Engineer: A loop phenylalanine, right beside a proline, marks this site on ModA, the tungstate/molybdate/chromate-binding protein.

The target sequence is: MTTRLPQLLLALLASAVSLAASADEVQVAVAANFTAPIQAIAKEFEKDTGHRLVAAYGATGQFYTQIKNGAPFQVFLSADDSTPAKLEQEGEVVPGSRFTYAIGTLALWSPKAGYVDAEGEVLKSGSFRHLSIANPKTAPYGLAATQAMDKLGLAATLGPKLVEGQNISQAYQFVSSGNAELGFVALSQIYKDGKVATGSAWIVPTELHDPIRQDAVILNKGKDNAAAKALVDYLKGAKAAALIKSYGYEL

The starting minibinder, our first reference, is: LDIDALLKNPKFRAKYKAIVKKNYESFKKIAREVQGKPNLSPEEYEKKFLESEQAFFREIYDFLESQ

Folding the sequences together gives this model.
């Protein structure tokens, strides 16, 4: 009589433990430009696979330094190709896991309508006090911004006006909060489904900087995590491709 | 702030590794709270990310000031 109730409770507890143990998490270092896209992907990824994506956001170079100094990330979504290639050369990644998941687009942006013209002439003729960029040493979008300013011959005149974020999210925040009148941002921070959502922008021509090829890798800490493999496979799929393109990336 | 130059100092490198581990555990805790409970908007998620990053750099600056 009472012995059947304990057996049913034990079976229920075992089932609950098995269900909780079957839900895998993947710990991902995500370059800050990819914040909105990866949040959208993570929702669809969990729905389709049952796996949870746990993201930290920051600059590519900062993640490199953190990974080399013991950060236990399992997948790295970089804002460049050279940093994942360096980690691969250094034996920090699962061999063969590196691939390009997106090609980024640089934009000059202000939240004020009409402030940034379609040719970026505001950089030459504008009377702004502050121009936001991400740190060019650690953020590939910051490096691309300095390359664009160099090719335009504006580095010397704009240098005193620069306000530098630790990553592209902070660079965006300086502009959106009014601490800088305009800034170089990732197109993905201001663009969805064929339009810039608010303000005014110049999509920086690709000939003004090196390509922003964004590579992903599985890190050694992720080698035995099925969710890490599943995420990389998901990023190569059509659902992820459509979401990535909707934020203004090329593939 | 030139973290690569600072990492040449063994005392800073040991502290930096500790700060990296602490920051990673904070990210895990925050991510589990938001994914296992009510959905945060993208704006709310970015705010938590920026606060965690600020705490990371504050610990670095606090250590440097204590030297």
């Amino acid at each position: 009589m009472t012995t059947r109730l304990p057996q049913l409770l034990l079976a229920l507890l075992a089932s609950a433990v098995s269900l909780a143990a079957s839900a895998d998490e993947v710990q991902v270092a995500v370059a800050a430009n990819f914040t909105a896209p990866i949040q959208a992907i993570a929702k669809e990824f969990e729905k389709d696979t049952g796996h949870r994506l746990v993201a930290a956001y920051g600059a590519t170079g900062q993640f490199y330094t953190q990974i080399k100094n013991g950060a236990p990330f399992q997948v790295f979504l970089s804002a460049d190709d050279s940093t994942p290639a360096k980690l691969e050369q250094e034996g920090e990644v699962v061999p063969g896991s590196r691939f390009t998941y997106a090609i980024g687009t640089l934009a000059l942006w202000s939240p004020k309508a009409g402030y940034v013209d379609a040719e970026g002439e505001v950089l030459k003729s504008g009377s702004f006090r502050h121009l936001s960029i991400a740190n060019p040493k650690t953020a590939p979008y910051g490096l691309a911004a300095t390359q664009a300013m160099d090719k335009l011959g504006l580095a010397a005149t704009l240098g005193p006006k620069l306000v530098e974020g630790q990553n592209i999210s902070q660079a965006y925040q300086f502009v959106s909060s009014g601490n800088a009148e305009l800034g170089f941002v990732a197109l993905s921070q201001i663009y969805k489904d064929g339009k810039v959502a608010t303000g005014s922008a110049w999509i920086v021509p690709t000939e003004l900087h090196d390509p922003i090829r964004q590579d992903a890798v599985i890190l050694n800490k992720g080698k035995d995590n099925a969710a890490a493999k599943a995420l990389v496979d998901y990023l190569k799929g059509a659902k992820a491709a459509a979401l990535i393109k909707s934020y203004g990336y090329e593939l | 702030l030139d973290i690569d130059a600072l990492l040449k100092n063994p005392k800073f490198r040991a502290k930096y590794k500790a700060i990296v581990k602490k920051n990673y555990e904070s990210f895990k805790k925050i991510a589990r709270e938001v994914q296992g409970k009510p959905n945060l908007s993208p704006e709310e998620y970015e705010k938590k990310f920026l606060e965690s990053e600020q705490a990371f750099f504050r610990e670095i600056y606090d250590f440097l000031e204590s030297q």

Analyst: The structures here are modeled, so every effect on binding is a prediction rather than a measurement.

Engineer: Could Y24L give the binder a tighter hold on the target?

Analyst: No, the predicted hold is looser. Y24, in the binder's second helix, rests against target Q27, P72 and F73 and hydrogen-bonds to the P72 backbone. The mutant has no reliable pose, perhaps because leucine cannot match a flat ring against proline and phenylalanine.

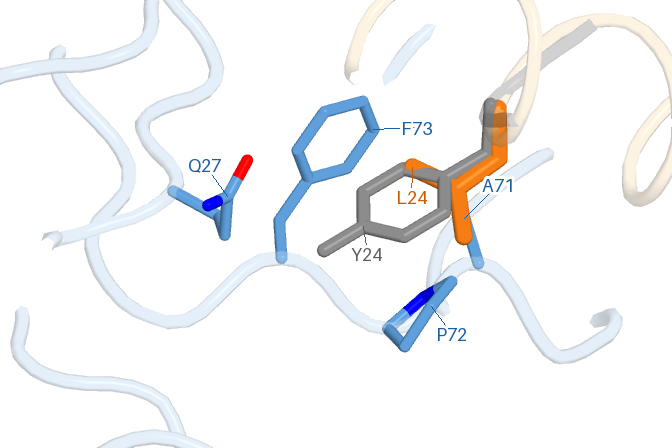
Y24L overlaid on the reference pose, with the old side chain gray, the new one orange, and target Q27, A71, P72 and F73 blue. In every panel, a dashed line is a polar contact in that particular model; the text counts only contacts that most of the models share.

Engineer: Can you tell me whether K17A improves or worsens binding?

Analyst: It worsens predicted binding. K17, also in helix 2, lies against target N69. Alanine may be too short to reach it, though the mutant's placement is uncertain.

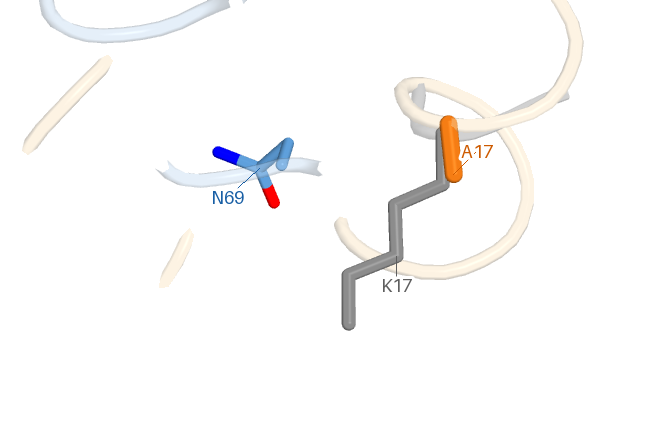
K17A beside target N69.

Engineer: Would Y24M/Y45T/F57Y be a step backward?

Analyst: Yes, modeled binding worsens. The ring at 24 goes, while helix 3 changes where Y45 meets target Q39 and F57 meets target Q62 and Q166. No dependable pose emerges, and no single edit can be blamed.

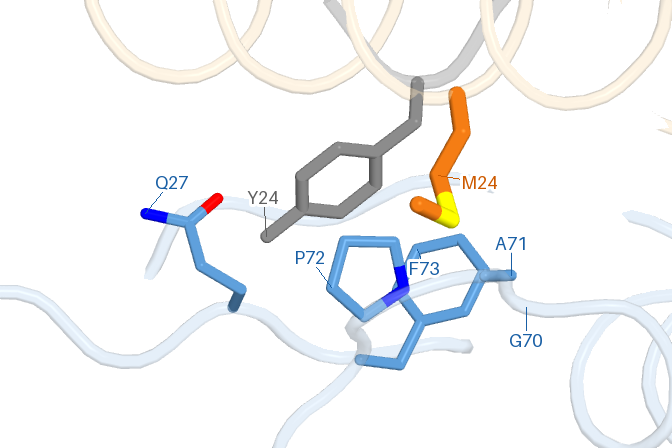
Y24M on the reference pose, near target Q27, P72 and F73.

Engineer: Tighter or looser binding after K28E/R32K/Y45K?

Analyst: Looser, as computed. Binder K28 and Y45 touch target Q27 and Q39, and R32 forms a salt bridge with target E25. A new negative charge near E25 might be unwelcome, but the mutant's contacts are unresolved.

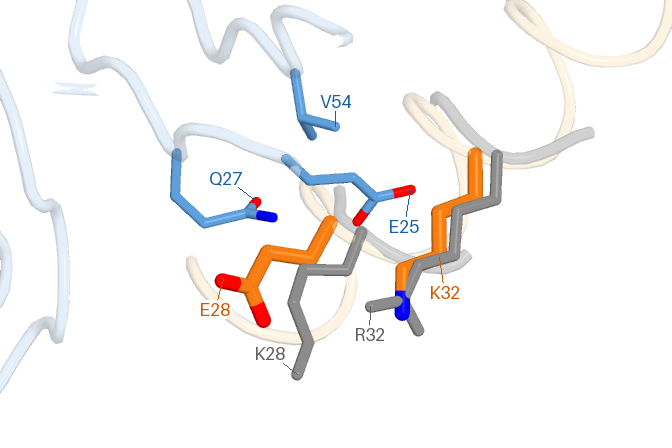
K28E/R32K on the reference pose, near target E25, Q27 and V54.

Engineer: Does R13I/F56W/F57R strengthen binding?

Analyst: No, it is predicted to weaken. Binder R13 only grazes target N69, whereas F56 covers target Q66 and F57 meets Q62 and Q166. Added bulk and charge may fit these glutamines poorly, though there is no firm pose to confirm it.

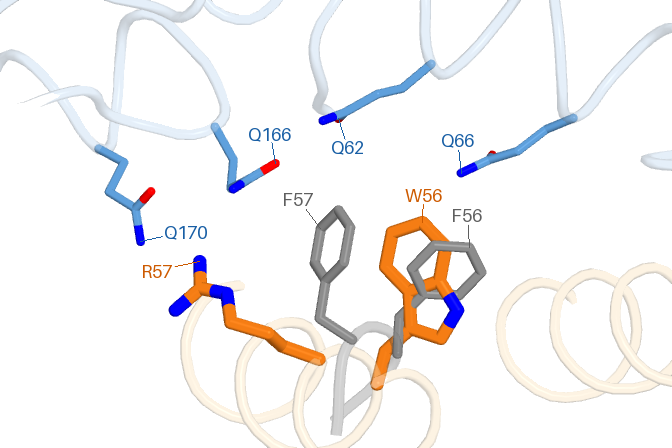
F56W/F57R on the reference pose, near target Q62, Q66, Q166 and Q170.

Engineer: Is binding preserved in the Y24N/E53G/F56L mutant?

Analyst: No, predicted binding is reduced, with no settled pose. The binder gives up the rings facing target F73 and Q66, plus E53's hydrogen bond to target N167. Glycine could also loosen helix 3.

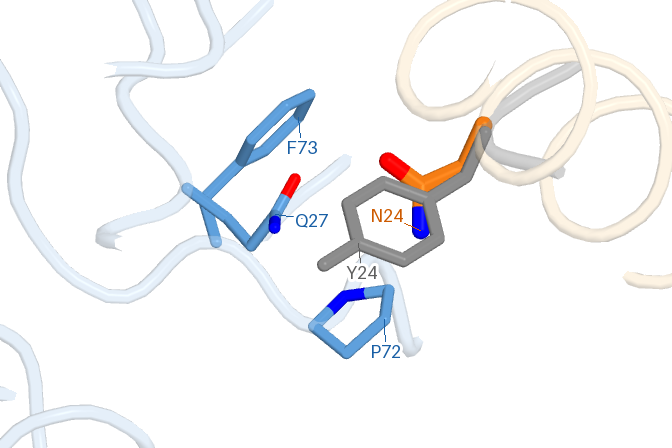
Y24N on the reference pose, near target Q27, P72 and F73.

Engineer: Could K17Y give a tighter hold?

Analyst: No, the modeled hold is looser and the placement unclear. Both alanine and tyrosine fall short, suggesting that lysine's flexible reach or charge suits the surface around target N69.

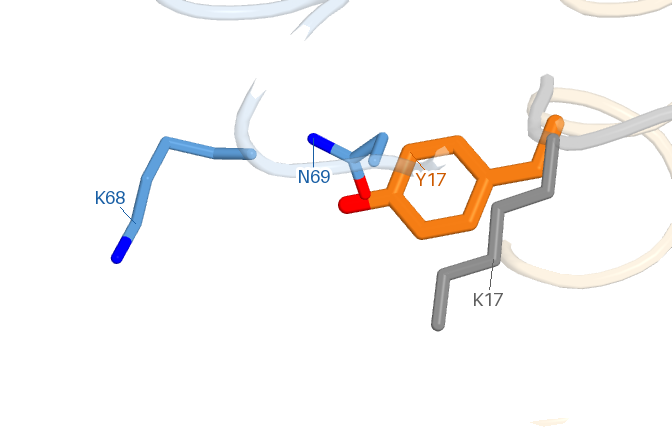
K17Y on the reference pose, near target K68 and N69.

Engineer: Does Y24F/R32E/L50N improve or worsen binding?

Analyst: It worsens computed binding and leaves no trustworthy pose. Position 24 keeps its ring, but R32E puts an acid in place of target E25's salt-bridge partner, and L50N removes a nonpolar contact with target Q173. Either could hurt.

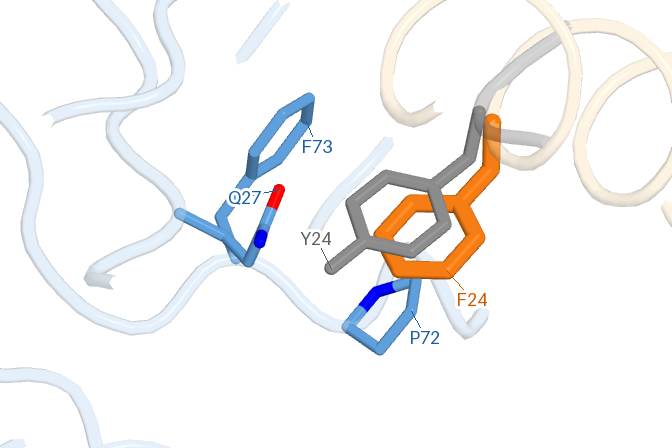
Y24F on the reference pose, near target Q27, P72 and F73.

Engineer: Would L7Y/Y24L/P42S set the binder back?

Analyst: Yes, binding is expected to worsen, and the pose is uncertain. Binder L7, in helix 1, only brushes target T65 and N69, as P42 does target Q39. Y24L is unfavorable alone, so it may be explanation enough.

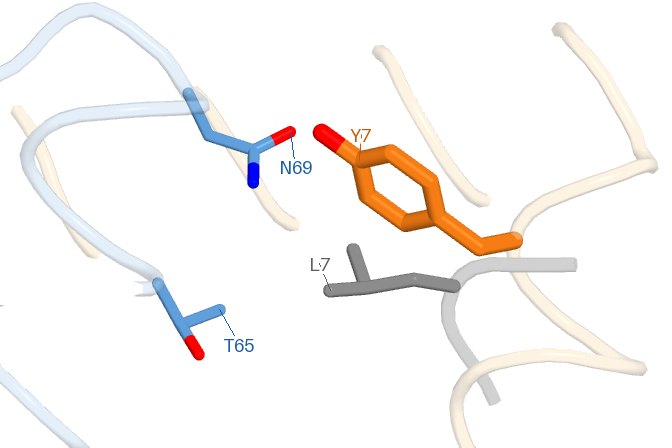
L7Y on the reference pose, near target T65 and N69.

Engineer: Tighter or looser after K8A/Y24R/Q35E?

Analyst: Looser, by prediction, with no clear placement. Binder K8 has no lasting target contact, but Q35 hydrogen-bonds to the backbone of target L53. Glutamate lacks glutamine's hydrogen-bond donor, and arginine at 24 brings charge toward nonpolar target P72 and F73, both plausible costs.

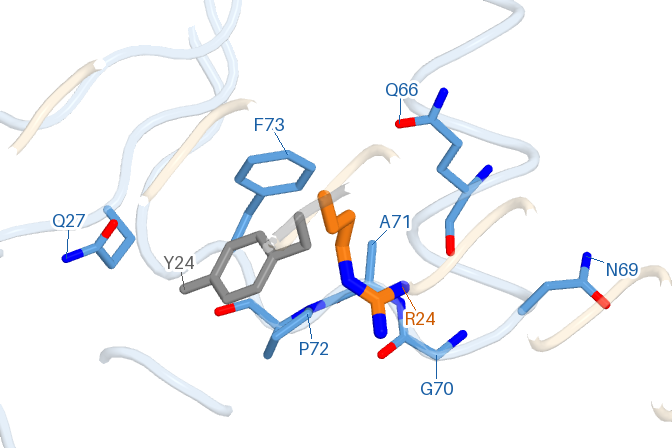
Y24R on the reference pose, near target Q27, Q66, P72 and F73.

Engineer: Does Y24F/Y45I/E46G strengthen binding?

Analyst: Yes, predicted binding is far stronger, and this mutant becomes the reference. F24 keeps target Q27, P72 and F73 without the hydrogen bond. I45 reaches target T35 and Y57 as well as Q39. G46 gives up glutamate's contact with target T35 and skims S169 and Q173.

Elsewhere, binder V20, P42 and E43 gain target N69, A36 and Y172, respectively, while F57 loses target Q166. A branched side chain beside a tiny one may seat helix 3 better, but the edits share the credit.

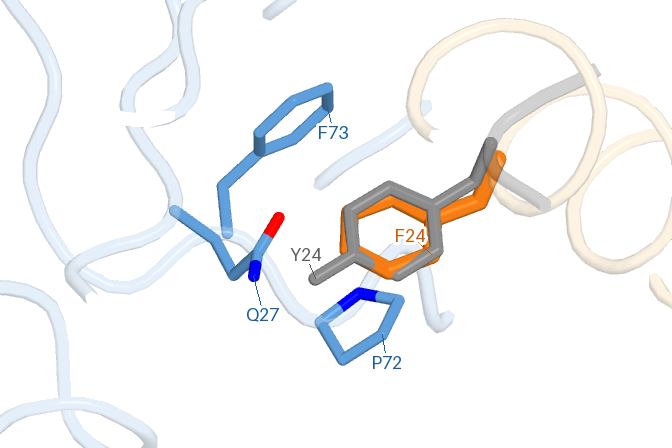
Y24F beside target Q27, P72 and F73.

Engineer: Is binding preserved with F24D/G46A/E53L?

Analyst: No, modeled binding is greatly reduced, with no reliable pose. Aspartate replaces the ring facing target P72 and F73, alanine adds bulk at 46, and leucine cannot make E53's hydrogen bond to target N167. Their separate costs are unknown.

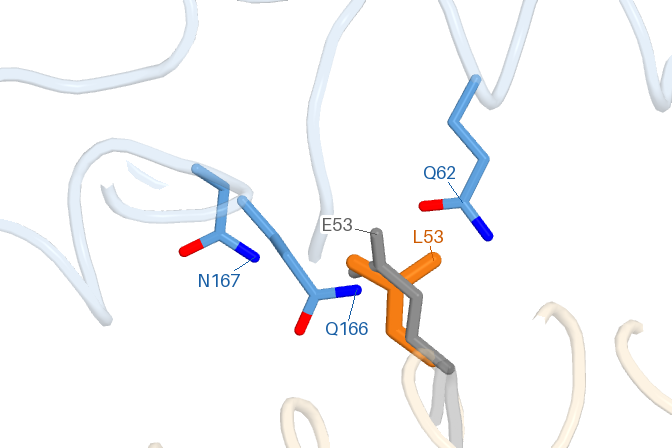
E53L on the reference pose, near target Q62, Q166 and N167.

Engineer: Could E53W give the binder a tighter hold?

Analyst: Yes, the predicted hold is tighter, and the edit joins the reference. E53 touches target Q62 and Q166 and bonds to N167. W53 instead lies against target G58, Q62, F63 and Q66 and hydrogen-bonds to the Y57 backbone. Its broad ring and NH donor seem to outweigh the lost contacts, including binder V20's with target N69.

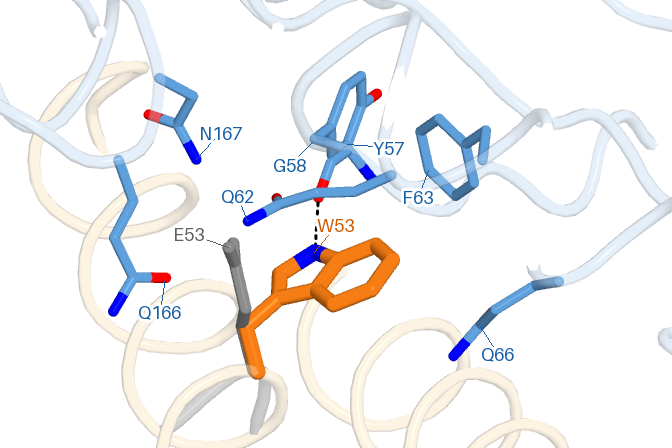
E53W among target Y57, G58, Q62, F63, Q66, Q166 and N167.

Engineer: Can you tell me whether A31D/I45S/F56N improves or worsens binding?

Analyst: It worsens predicted binding sharply, leaving the pose unresolved. Binder A31 lightly touches target V54 and A55, an awkward neighborhood for a charge. The other edits put small polar groups where I45 meets target Y57 and F56 meets target Q66, probably sacrificing packing.

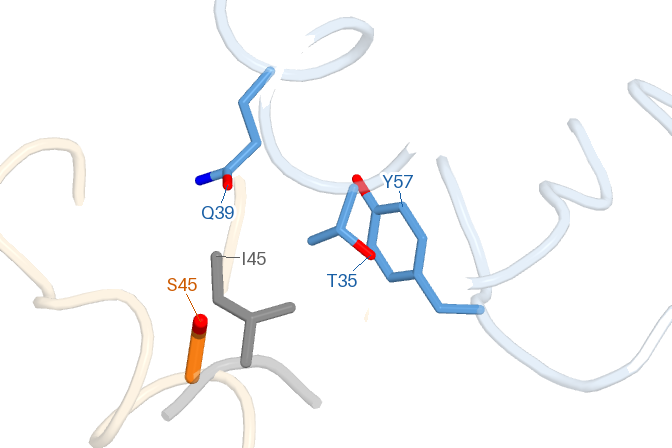
I45S on the reference pose, near target T35, Q39 and Y57.

Engineer: Would F24A/F49L/L50S be a step backward?

Analyst: Yes, a large one in computed binding, with no convincing pose. Side chains shrink at 24, facing target P72 and F73, at 49, facing target A56 and Y57, and at 50, facing target Q166 and Q170. Lost nonpolar surface is the likely cause.

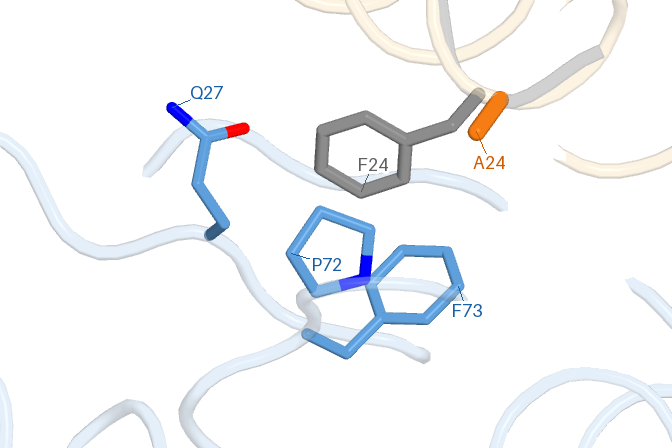
F24A on the reference pose, near target Q27, P72 and F73.

Engineer: Tighter or looser after G46R?

Analyst: Far looser, as modeled. G46 sits by target S169 and Q173, but the mutant adopts a different pose, with R46 touching and hydrogen-bonding to target N69. Arginine presumably does not fit the original arrangement.

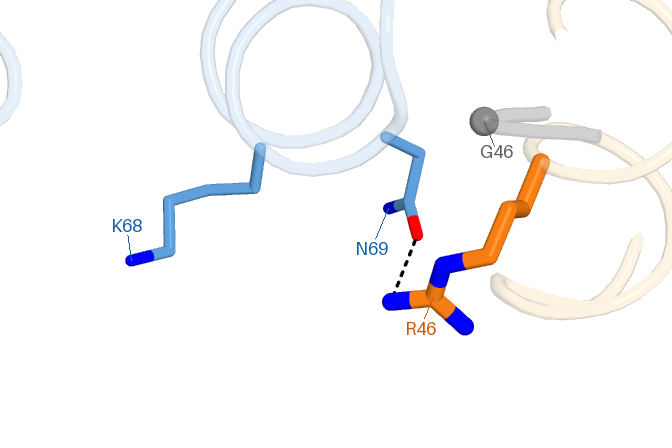
G46R with the old binder overlaid on the new pose, near target K68 and N69.

Engineer: Does Q35L/I45Y/W53Q strengthen binding?

Analyst: No, predicted binding is much weaker, and the placement is uncertain. Leucine cannot make Q35's side-chain bond to target L53, tyrosine returns bulk near target Q39, and glutamine lacks W53's broad face against target G58 and F63. Any of these may contribute.

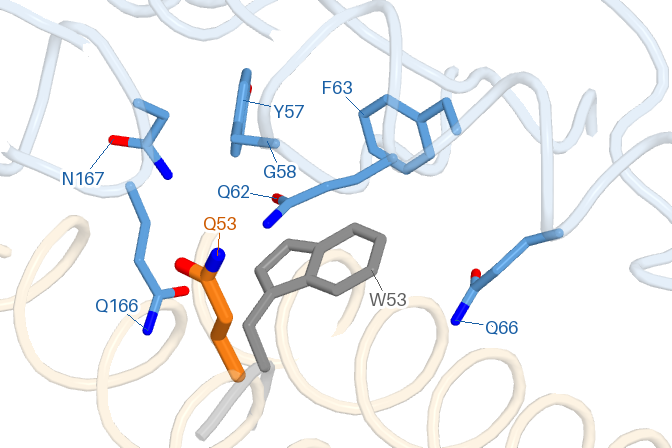
W53Q on the reference pose, near target Y57, G58, Q62, F63 and Q66.

Engineer: Which design is best overall?

Analyst: The one carrying Y24F/Y45I/E46G/E53W, with a confidently modeled interface and far better predicted binding than the start.

Its sequence is: LDIDALLKNPKFRAKYKAIVKKNFESFKKIAREVQGKPNLSPEEIGKKFLESWQAFFREIYDFLESQ

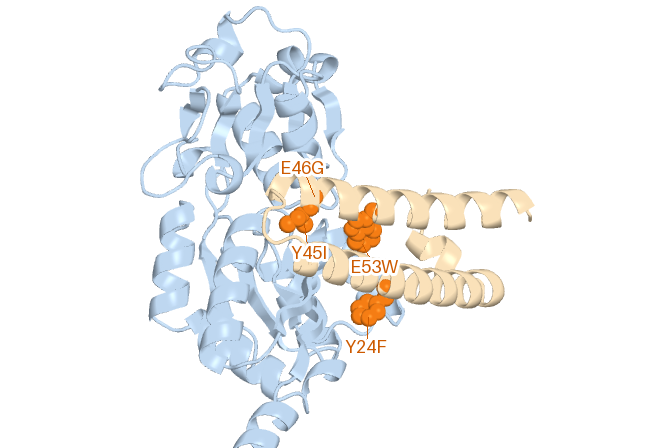
The final complex, with the target pale blue, the binder pale orange, and the Y24F/Y45I/E46G/E53W side chains as orange spheres.

Engineer: What does this target want from a binder?

Analyst: On helix 2, the predictions favor an aromatic ring at 24 against target P72 and F73, with no need for a hydroxyl, and lysine at 17 beside target N69. On helix 3, they favor tryptophan at 53, packing by target F63 and bonding to the Y57 backbone, and isoleucine at 45 next to glycine at 46, a pair whose gain comes together with Y24F.

The modeled interface also uses binder Q35's bond to target L53 and nonpolar packing from binder F27, F49, L50, F56 and F57, although no mutant isolates these. The predictions disfavor losing the ring at 24, alanine or tyrosine at 17, arginine at 46, and combinations that trade the large nonpolar contacts for small or polar side chains.